User: Here are PqqD from Rathayibacter and a 63-residue minibinder. How does the starting design sit on this target?

Target: MEYGASGLLTASSRAWRKAASIAVIEETSKVTLLELDHEESRPLVLTGSALAVWNEIDGVSSQEDIARHLAGAFNRGRAAILEDVSAFLVQLADAHIIVSAAEASVDAARRAS

Starting binder: QEELRRRLRYALEELEKSLGLSPVPSKNSPFFEGVYGAKKPKSESEREIFRKIKSLFDQIQAA

Here is the predicted structure of the unmutated complex.
């Protein structure tokens, strides 16, 4: 029952994209963002490694892809980076800042019709 | 659009000065200490700053 992580359907293959409902102000070493559809949302500022992960979110890259790219950039082990990236992406999803690529496609199709 | 983005930058700077920023907890990741959130407003004047920021974002998104 807790063995789902061993299959091909693991969460690590999930791709993420930035939510359409966020507004973003980019600066040289930080990004300020706010999710607009939820009244309890608060402005977030991302710097350092959090900003690096943010810049890797492109709607196509999986958690494993992002971890691989960052491991090279930060000269750290892929397994440790993957765990950290996965936790961070879940936190962003819980705050409605990012959505899974499958979720975003369904929402876009419904709006287009 | 550029004028609205400039106003938004100034409003966000005022928010940071007035309320401050605090680290968002990352229980499982010391690697991601670069996440900061605006503190929750406690006064009506502070809540008005939040409403102004949301209004500016809405105007930018609508344009």
């Amino acid at each position: 029952m807790e063995y789902g992580a061993s299959g091909l359907l693991t969460a690590s293959s999930r791709a993420w994209r930035k939510a359409a409902s966020i507004a973003v102000i980019e600066e040289t070493s930080k990004v300020t963002l706010l999710e607009l559809d939820h009244e309890e949302s608060r402005p977030l500022v991302l710097t350092g490694s959090a900003l690096a992960v943010w810049n890797e979110i492109d709607g196509v890259s999986s958690q494993e892809d992002i971890a691989r790219h960052l491991a090279g950039a930060f000269n750290r082990g892929r397994a440790a980076i993957l765990e950290d990236v996965s936790a961070f992406l879940v936190q962003l999803a819980d705050a409605h800042i990012i959505v899974s690529a499958a979720e975003a496609s369904v929402d876009a199709a419904r709006r287009a019709s | 659009q550029e004028e609205l983005r400039r106003r938004l930058r100034y409003a966000l700077e005022e928010l940071e000065k007035s309320l401050g920023l605090s680290p968002v907890p990352s229980k499982n990741s010391p690697f991601f200490e670069g996440v900061y959130g605006a503190k929750k407003p406690k006064s009506e004047s502070e809540r008005e700053i939040f409403r102004k920021i949301k209004s500016l974002f809405d105007q930018i998104q609508a344009a």

Advisor: Its two helices rest against the target's strands. Between them, a long binder loop pairs its backbone with target Val45 and Thr47 and sets Phe31 and Phe32 against the target's helices. All structures and effects here come from a prediction model, and real binding may differ.

User: Take each mutant against the best design so far, the incumbent. How would binding shift with A38L in the binder?

Advisor: It would likely weaken. Ala38 lies against target Pro43 and makes backbone hydrogen bonds to Pro43 and Arg42. The mutant cannot be placed reliably, perhaps because leucine crowds this close approach.

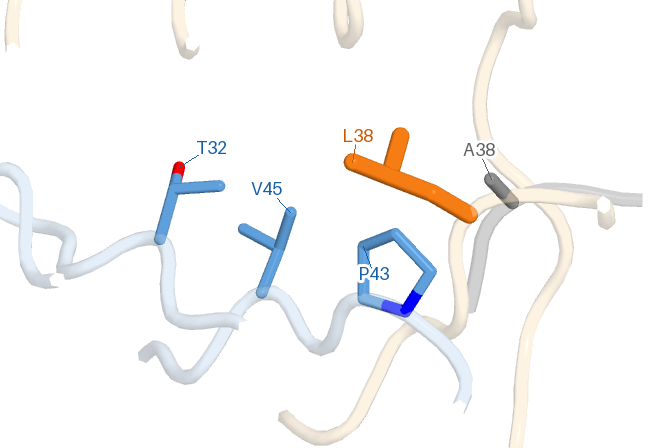
A38L beside target Thr32, Pro43 and Val45, with the old side chain gray, the new one orange and target residues blue. Each close-up shows one of several predicted models, with close polar atoms joined by dashes; the discussion ignores those that don't recur across predictions.

User: If the incumbent acquires R9D+F32K, which way does binding move?

Advisor: Downward, most likely, and the pose becomes uncertain. Aspartate could repel target Glu27, which Arg9 touches, while lysine brings charge to Phe32's greasy site by target Val53, Val85 and Phe88. Either could be responsible.

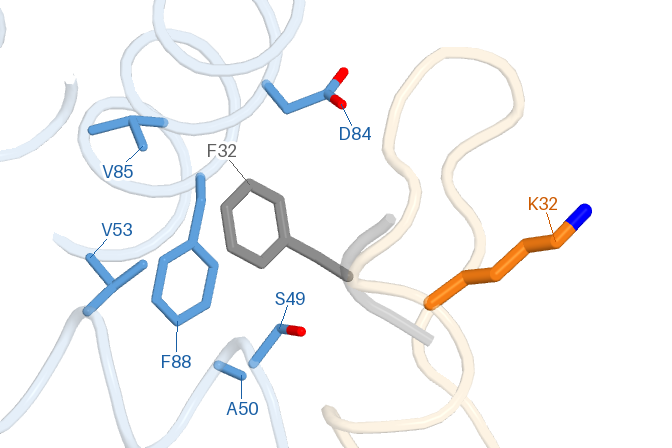
F32K near target Val53, Val85 and Phe88.

User: Does S26Y+K39W gain or lose affinity?

Advisor: It is predicted to lose affinity, with no dependable pose. Ser26 only grazes target Gln91, and Lys39 target Arg42, so the old contacts explain little.

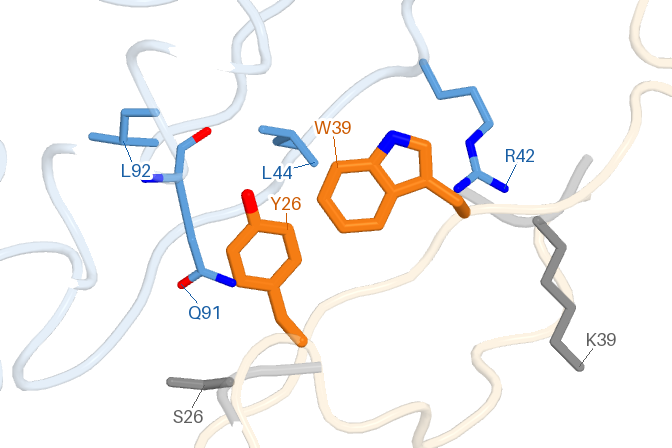
S26Y+K39W laid onto the earlier pose, near target Arg42, Leu44, Gln91 and Leu92.

User: Would you expect F32P+F50K to destabilise the complex?

Advisor: No, it is likely stabilised greatly, and this mutant becomes the incumbent. Pro32 gives up Phe32's contacts with target Val53, Asp84 and Val85, keeps Ser49 and Phe88, and adds Ala50. Neighbouring binder Glu33 gains a backbone hydrogen bond to target Ala50, so proline may be setting the loop's shape.

Phe50 hardly reaches the target, whereas Lys50 lies along target Leu34 and hydrogen-bonds to the backbone of Glu39 and Ser41. The credit cannot be divided between the substitutions.

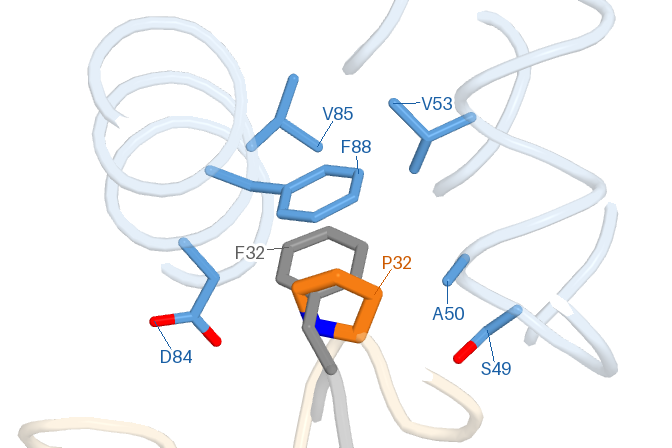
F32P among target Ser49, Ala50, Val53 and Phe88.

User: What would V35Y+K40D do to binding?

Advisor: It would probably weaken sharply, leaving no trustworthy pose. Val35 nestles against target Leu46 and Phe88, where tyrosine may be too large. Lys40 bonds to target Arg42 through its backbone, so aspartate's role is unclear.

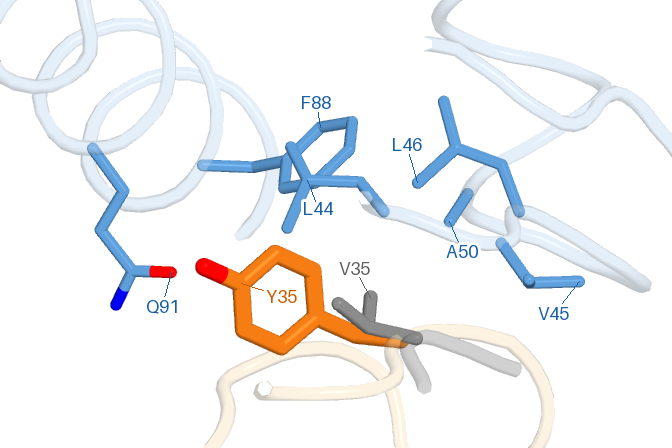
V35Y near target Leu46 and Phe88.

User: Suppose the incumbent takes on K42M. Which direction then?

Advisor: Upward, most likely, making this the new incumbent. Binder Lys42 touches target Glu40 and Arg42 and bonds to the Glu39 backbone; methionine keeps only the Arg42 contact. Removing a positive charge beside that arginine may help, as may binder Lys50's new bond to the target Glu35 backbone. Binder Glu46 loses a salt bridge, though, so the explanation is incomplete.

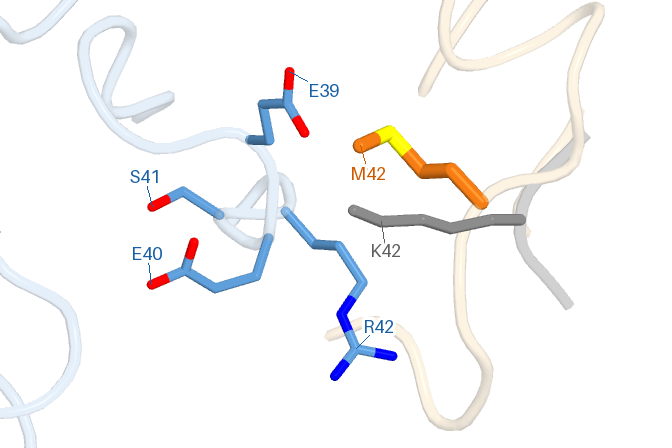
K42M beside target Glu39, Glu40 and Arg42.

User: Is affinity gained or lost with F31N+G37T?

Advisor: The predicted loss is large. Phe31 fills a pocket formed by target Ser49, Val53, Phe74, Arg76, Ile81 and Asp84, while asparagine only hydrogen-bonds to Asp84. Thr37 adds a bond to the target Pro43 backbone and leans on Leu44, which glycine just brushes. The emptied pocket is the likelier cause.

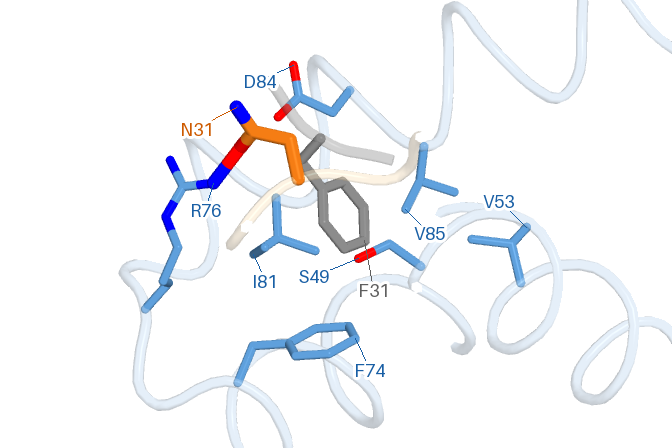
F31N at the pocket of target Val53, Phe74, Ile81 and Asp84.

User: Should N28K+F31Y destabilise the complex?

Advisor: Yes, it likely does. Position 28 makes no lasting contact either way, and Tyr31 holds none of phenylalanine's. The added hydroxyl may not suit the largely nonpolar pocket.

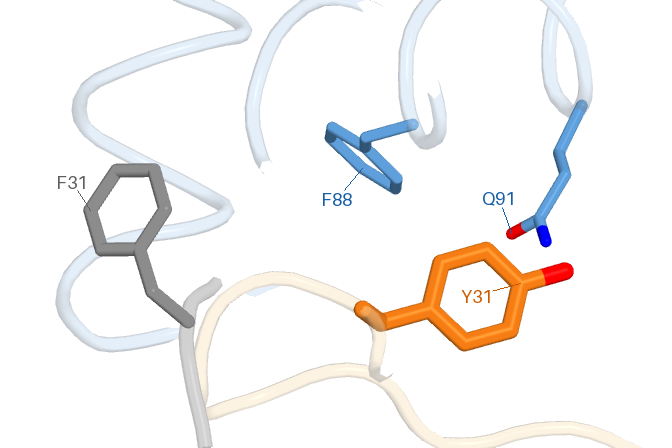
F31Y near target Phe88 and Gln91, with the old binder laid onto the new pose.

User: How would binding respond to E16D+F31L?

Advisor: It would likely weaken a great deal. The shorter Asp16 loses Glu16's hydrogen bond to target Thr32, and Leu31 retains only target Ser49 and Asp84. Hydrophobicity alone seems insufficient for this pocket, although both substitutions may contribute.

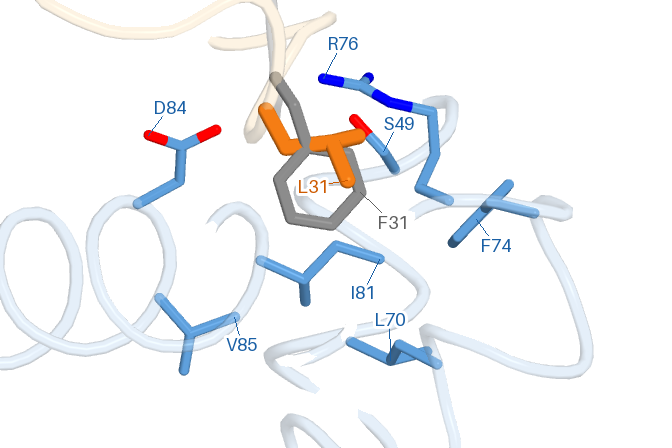
F31L near target Ser49, Phe74, Ile81 and Asp84.

User: Where does binding go if L19E+N28H is added?

Advisor: Downward, most likely. Glu19 keeps leucine's contact with target Pro43 and adds a salt bridge to Arg42, while position 28 stays disengaged. Binder Lys50 loses its hold on target Glu35 and Leu36, which may offset the bridge, but the cause is unclear.

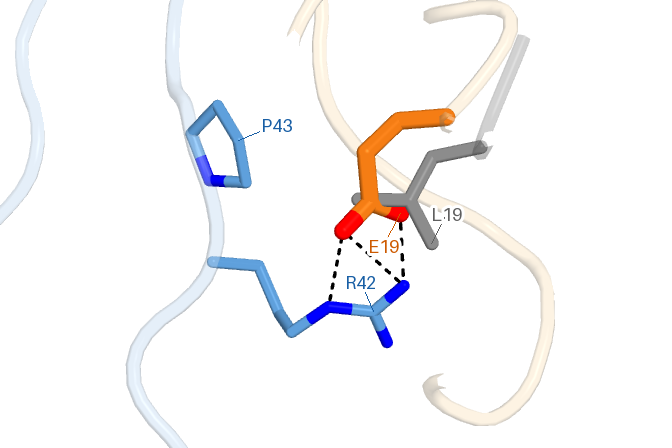
L19E beside target Arg42 and Pro43.

User: Does P32Y+P41D raise or lower affinity?

Advisor: It lowers the predicted affinity. Tyr32 keeps target Phe88 and hydrogen-bonds to Gln91 but leaves Ser49 and Ala50, and binder Glu33 loses its bond to target Ser49. Asp41 forms a salt bridge with target Arg42, which proline only skims. A disturbed loop plausibly outweighs the new bonds.

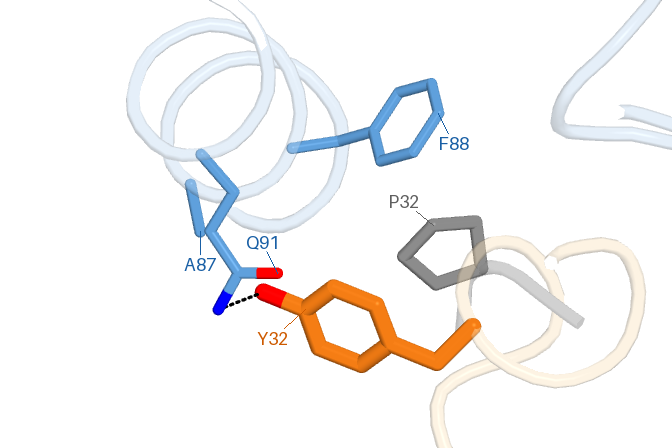
P32Y near target Ala87, Phe88 and Gln91, with the old binder laid onto the new pose.

User: Would L12M+F57E make the complex less stable?

Advisor: No, stability likely stays about the same, so the incumbent remains. Met12 adds target Ile25 to leucine's contacts with Thr32 and Leu34. Glu57 keeps target Leu36 but drops Phe57's contacts with Ile22 and Ala23. The effects may cancel, or both may be small.

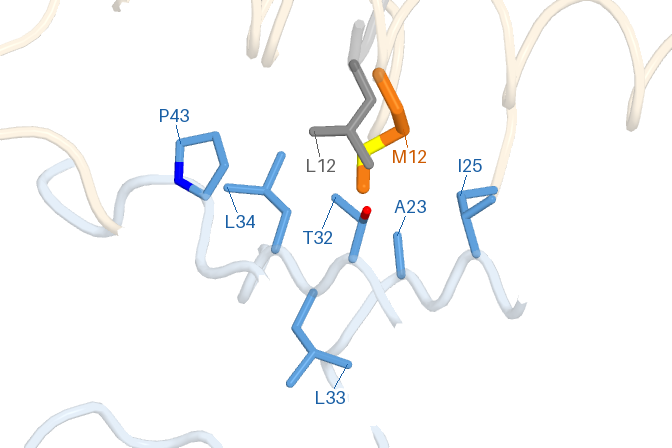
L12M against target Ile25, Thr32 and Leu34.

User: How would binding change with E13K?

Advisor: It would probably not shift much, and the substitution is not kept. Lysine turns a like-charge pairing with target Glu27 into a salt bridge and touches Ile25. It also approaches target Lys30, perhaps trading one repulsion for another.

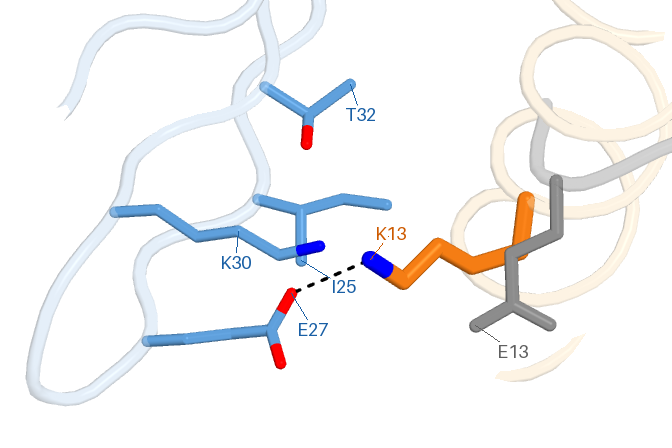
E13K near target Ile25, Glu27 and Lys30.

User: If the incumbent acquires F31R, which way does binding go?

Advisor: Downward, most likely. Arginine leaves phenylalanine's pocket and merely grazes target Asp84 and Gln91. Coming alone, this substitution gives the cleanest evidence that the pocket prefers the nonpolar ring.

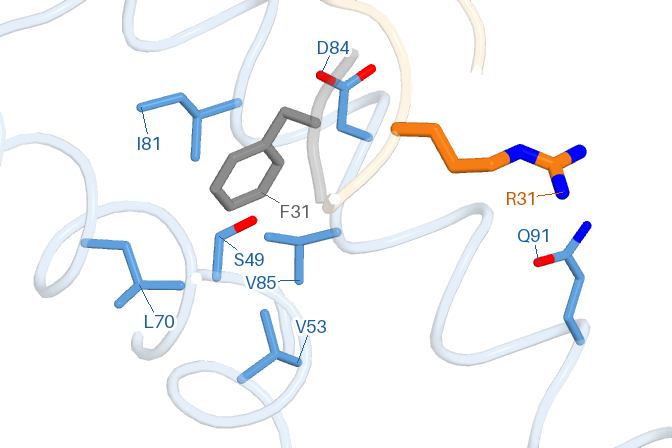
F31R near target Val53, Ile81, Asp84 and Gln91.

User: Does E33D+K50H gain or lose affinity?

Advisor: Neither; predicted affinity is roughly conserved, and the incumbent stays. Asp33 preserves Glu33's backbone bonds and bonds further to target Ser49. His50 keeps target Leu34, Leu36 and the Glu35 backbone bond and touches Glu39, but loses lysine's bonds to His38 and Ser41. Gains and losses may balance.

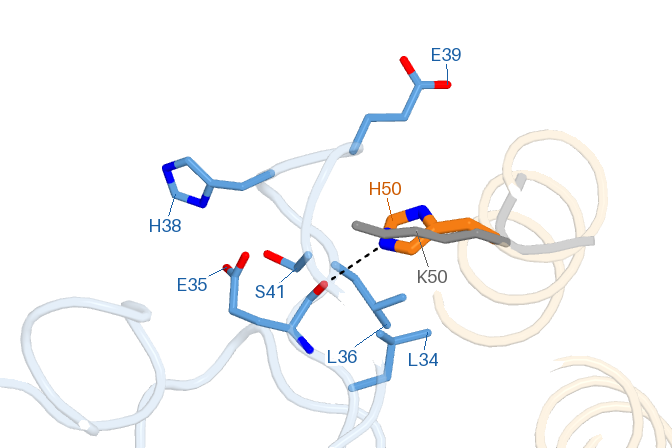
K50H beside target Leu34, Glu35, Leu36 and Glu39.

User: Do you expect L21A+K50Y to destabilise the complex?

Advisor: Yes, it is likely destabilised. Ala21 no longer reaches target Val45. Like lysine, Tyr50 touches target Leu34 and Leu36 and bonds to the nearby backbone, so suspicion falls more on the lost leucine, though neither substitution is isolated.

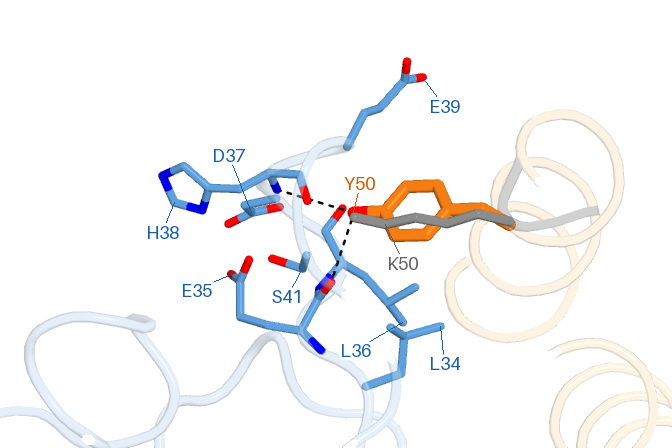
K50Y near target Leu34, Glu35, Leu36 and His38.

User: How would binding shift with S29R+K40R?

Advisor: It would probably strengthen, and this mutant becomes the incumbent. Ser29 hydrogen-bonds to target Asp84, whereas Arg29 forms salt bridges with both Glu83 and Asp84 and rests on Ala87. Binder Phe31 also reaches target Leu70. Arg40 keeps lysine's backbone bond to target Arg42, so Arg29 seems the likelier contributor.

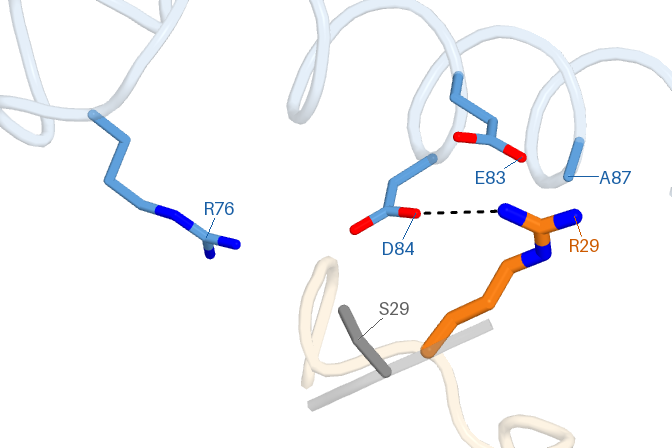
S29R near target Glu83, Asp84 and Ala87.

User: Which design is best overall?

Advisor: That one, which carries S29R+F32P+K40R+K42M+F50K. It is predicted to bind far better than the start, with a confidently modelled interface.

Final binder: QEELRRRLRYALEELEKSLGLSPVPSKNRPFPEGVYGAKRPMSESEREIKRKIKSLFDQIQAA

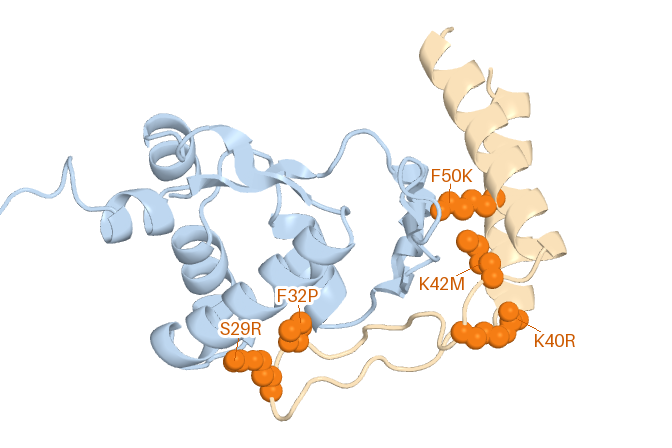
The final complex, with the target pale blue, the binder pale orange and the changed side chains as orange spheres.

User: What does this target want from a binder?

Advisor: The predictions favor phenylalanine at binder position 31, in the pocket lined by target Val53, Leu70, Phe74 and Ile81. Every mutant replacing it fares worse. Around it, they favor arginine at 29 facing target Glu83 and Asp84, proline at 32, and an intact backbone pairing from binder 33 to 36. Compact Val35 and Ala38 and nonpolar Leu19 and Leu21 appear worth keeping.

Binder position 50 seems to suit a side chain that lies on target Leu34 while hydrogen-bonding to the adjacent backbone, and position 42 does better with methionine than lysine. Positions 12, 13 and 57 look more tolerant. Many of these preferences rest on paired substitutions and remain tentative.

The predictions argue against adding bulk at 35 or 38, putting lysine or tyrosine at 32, and counting on a new salt bridge to make up for lost packing.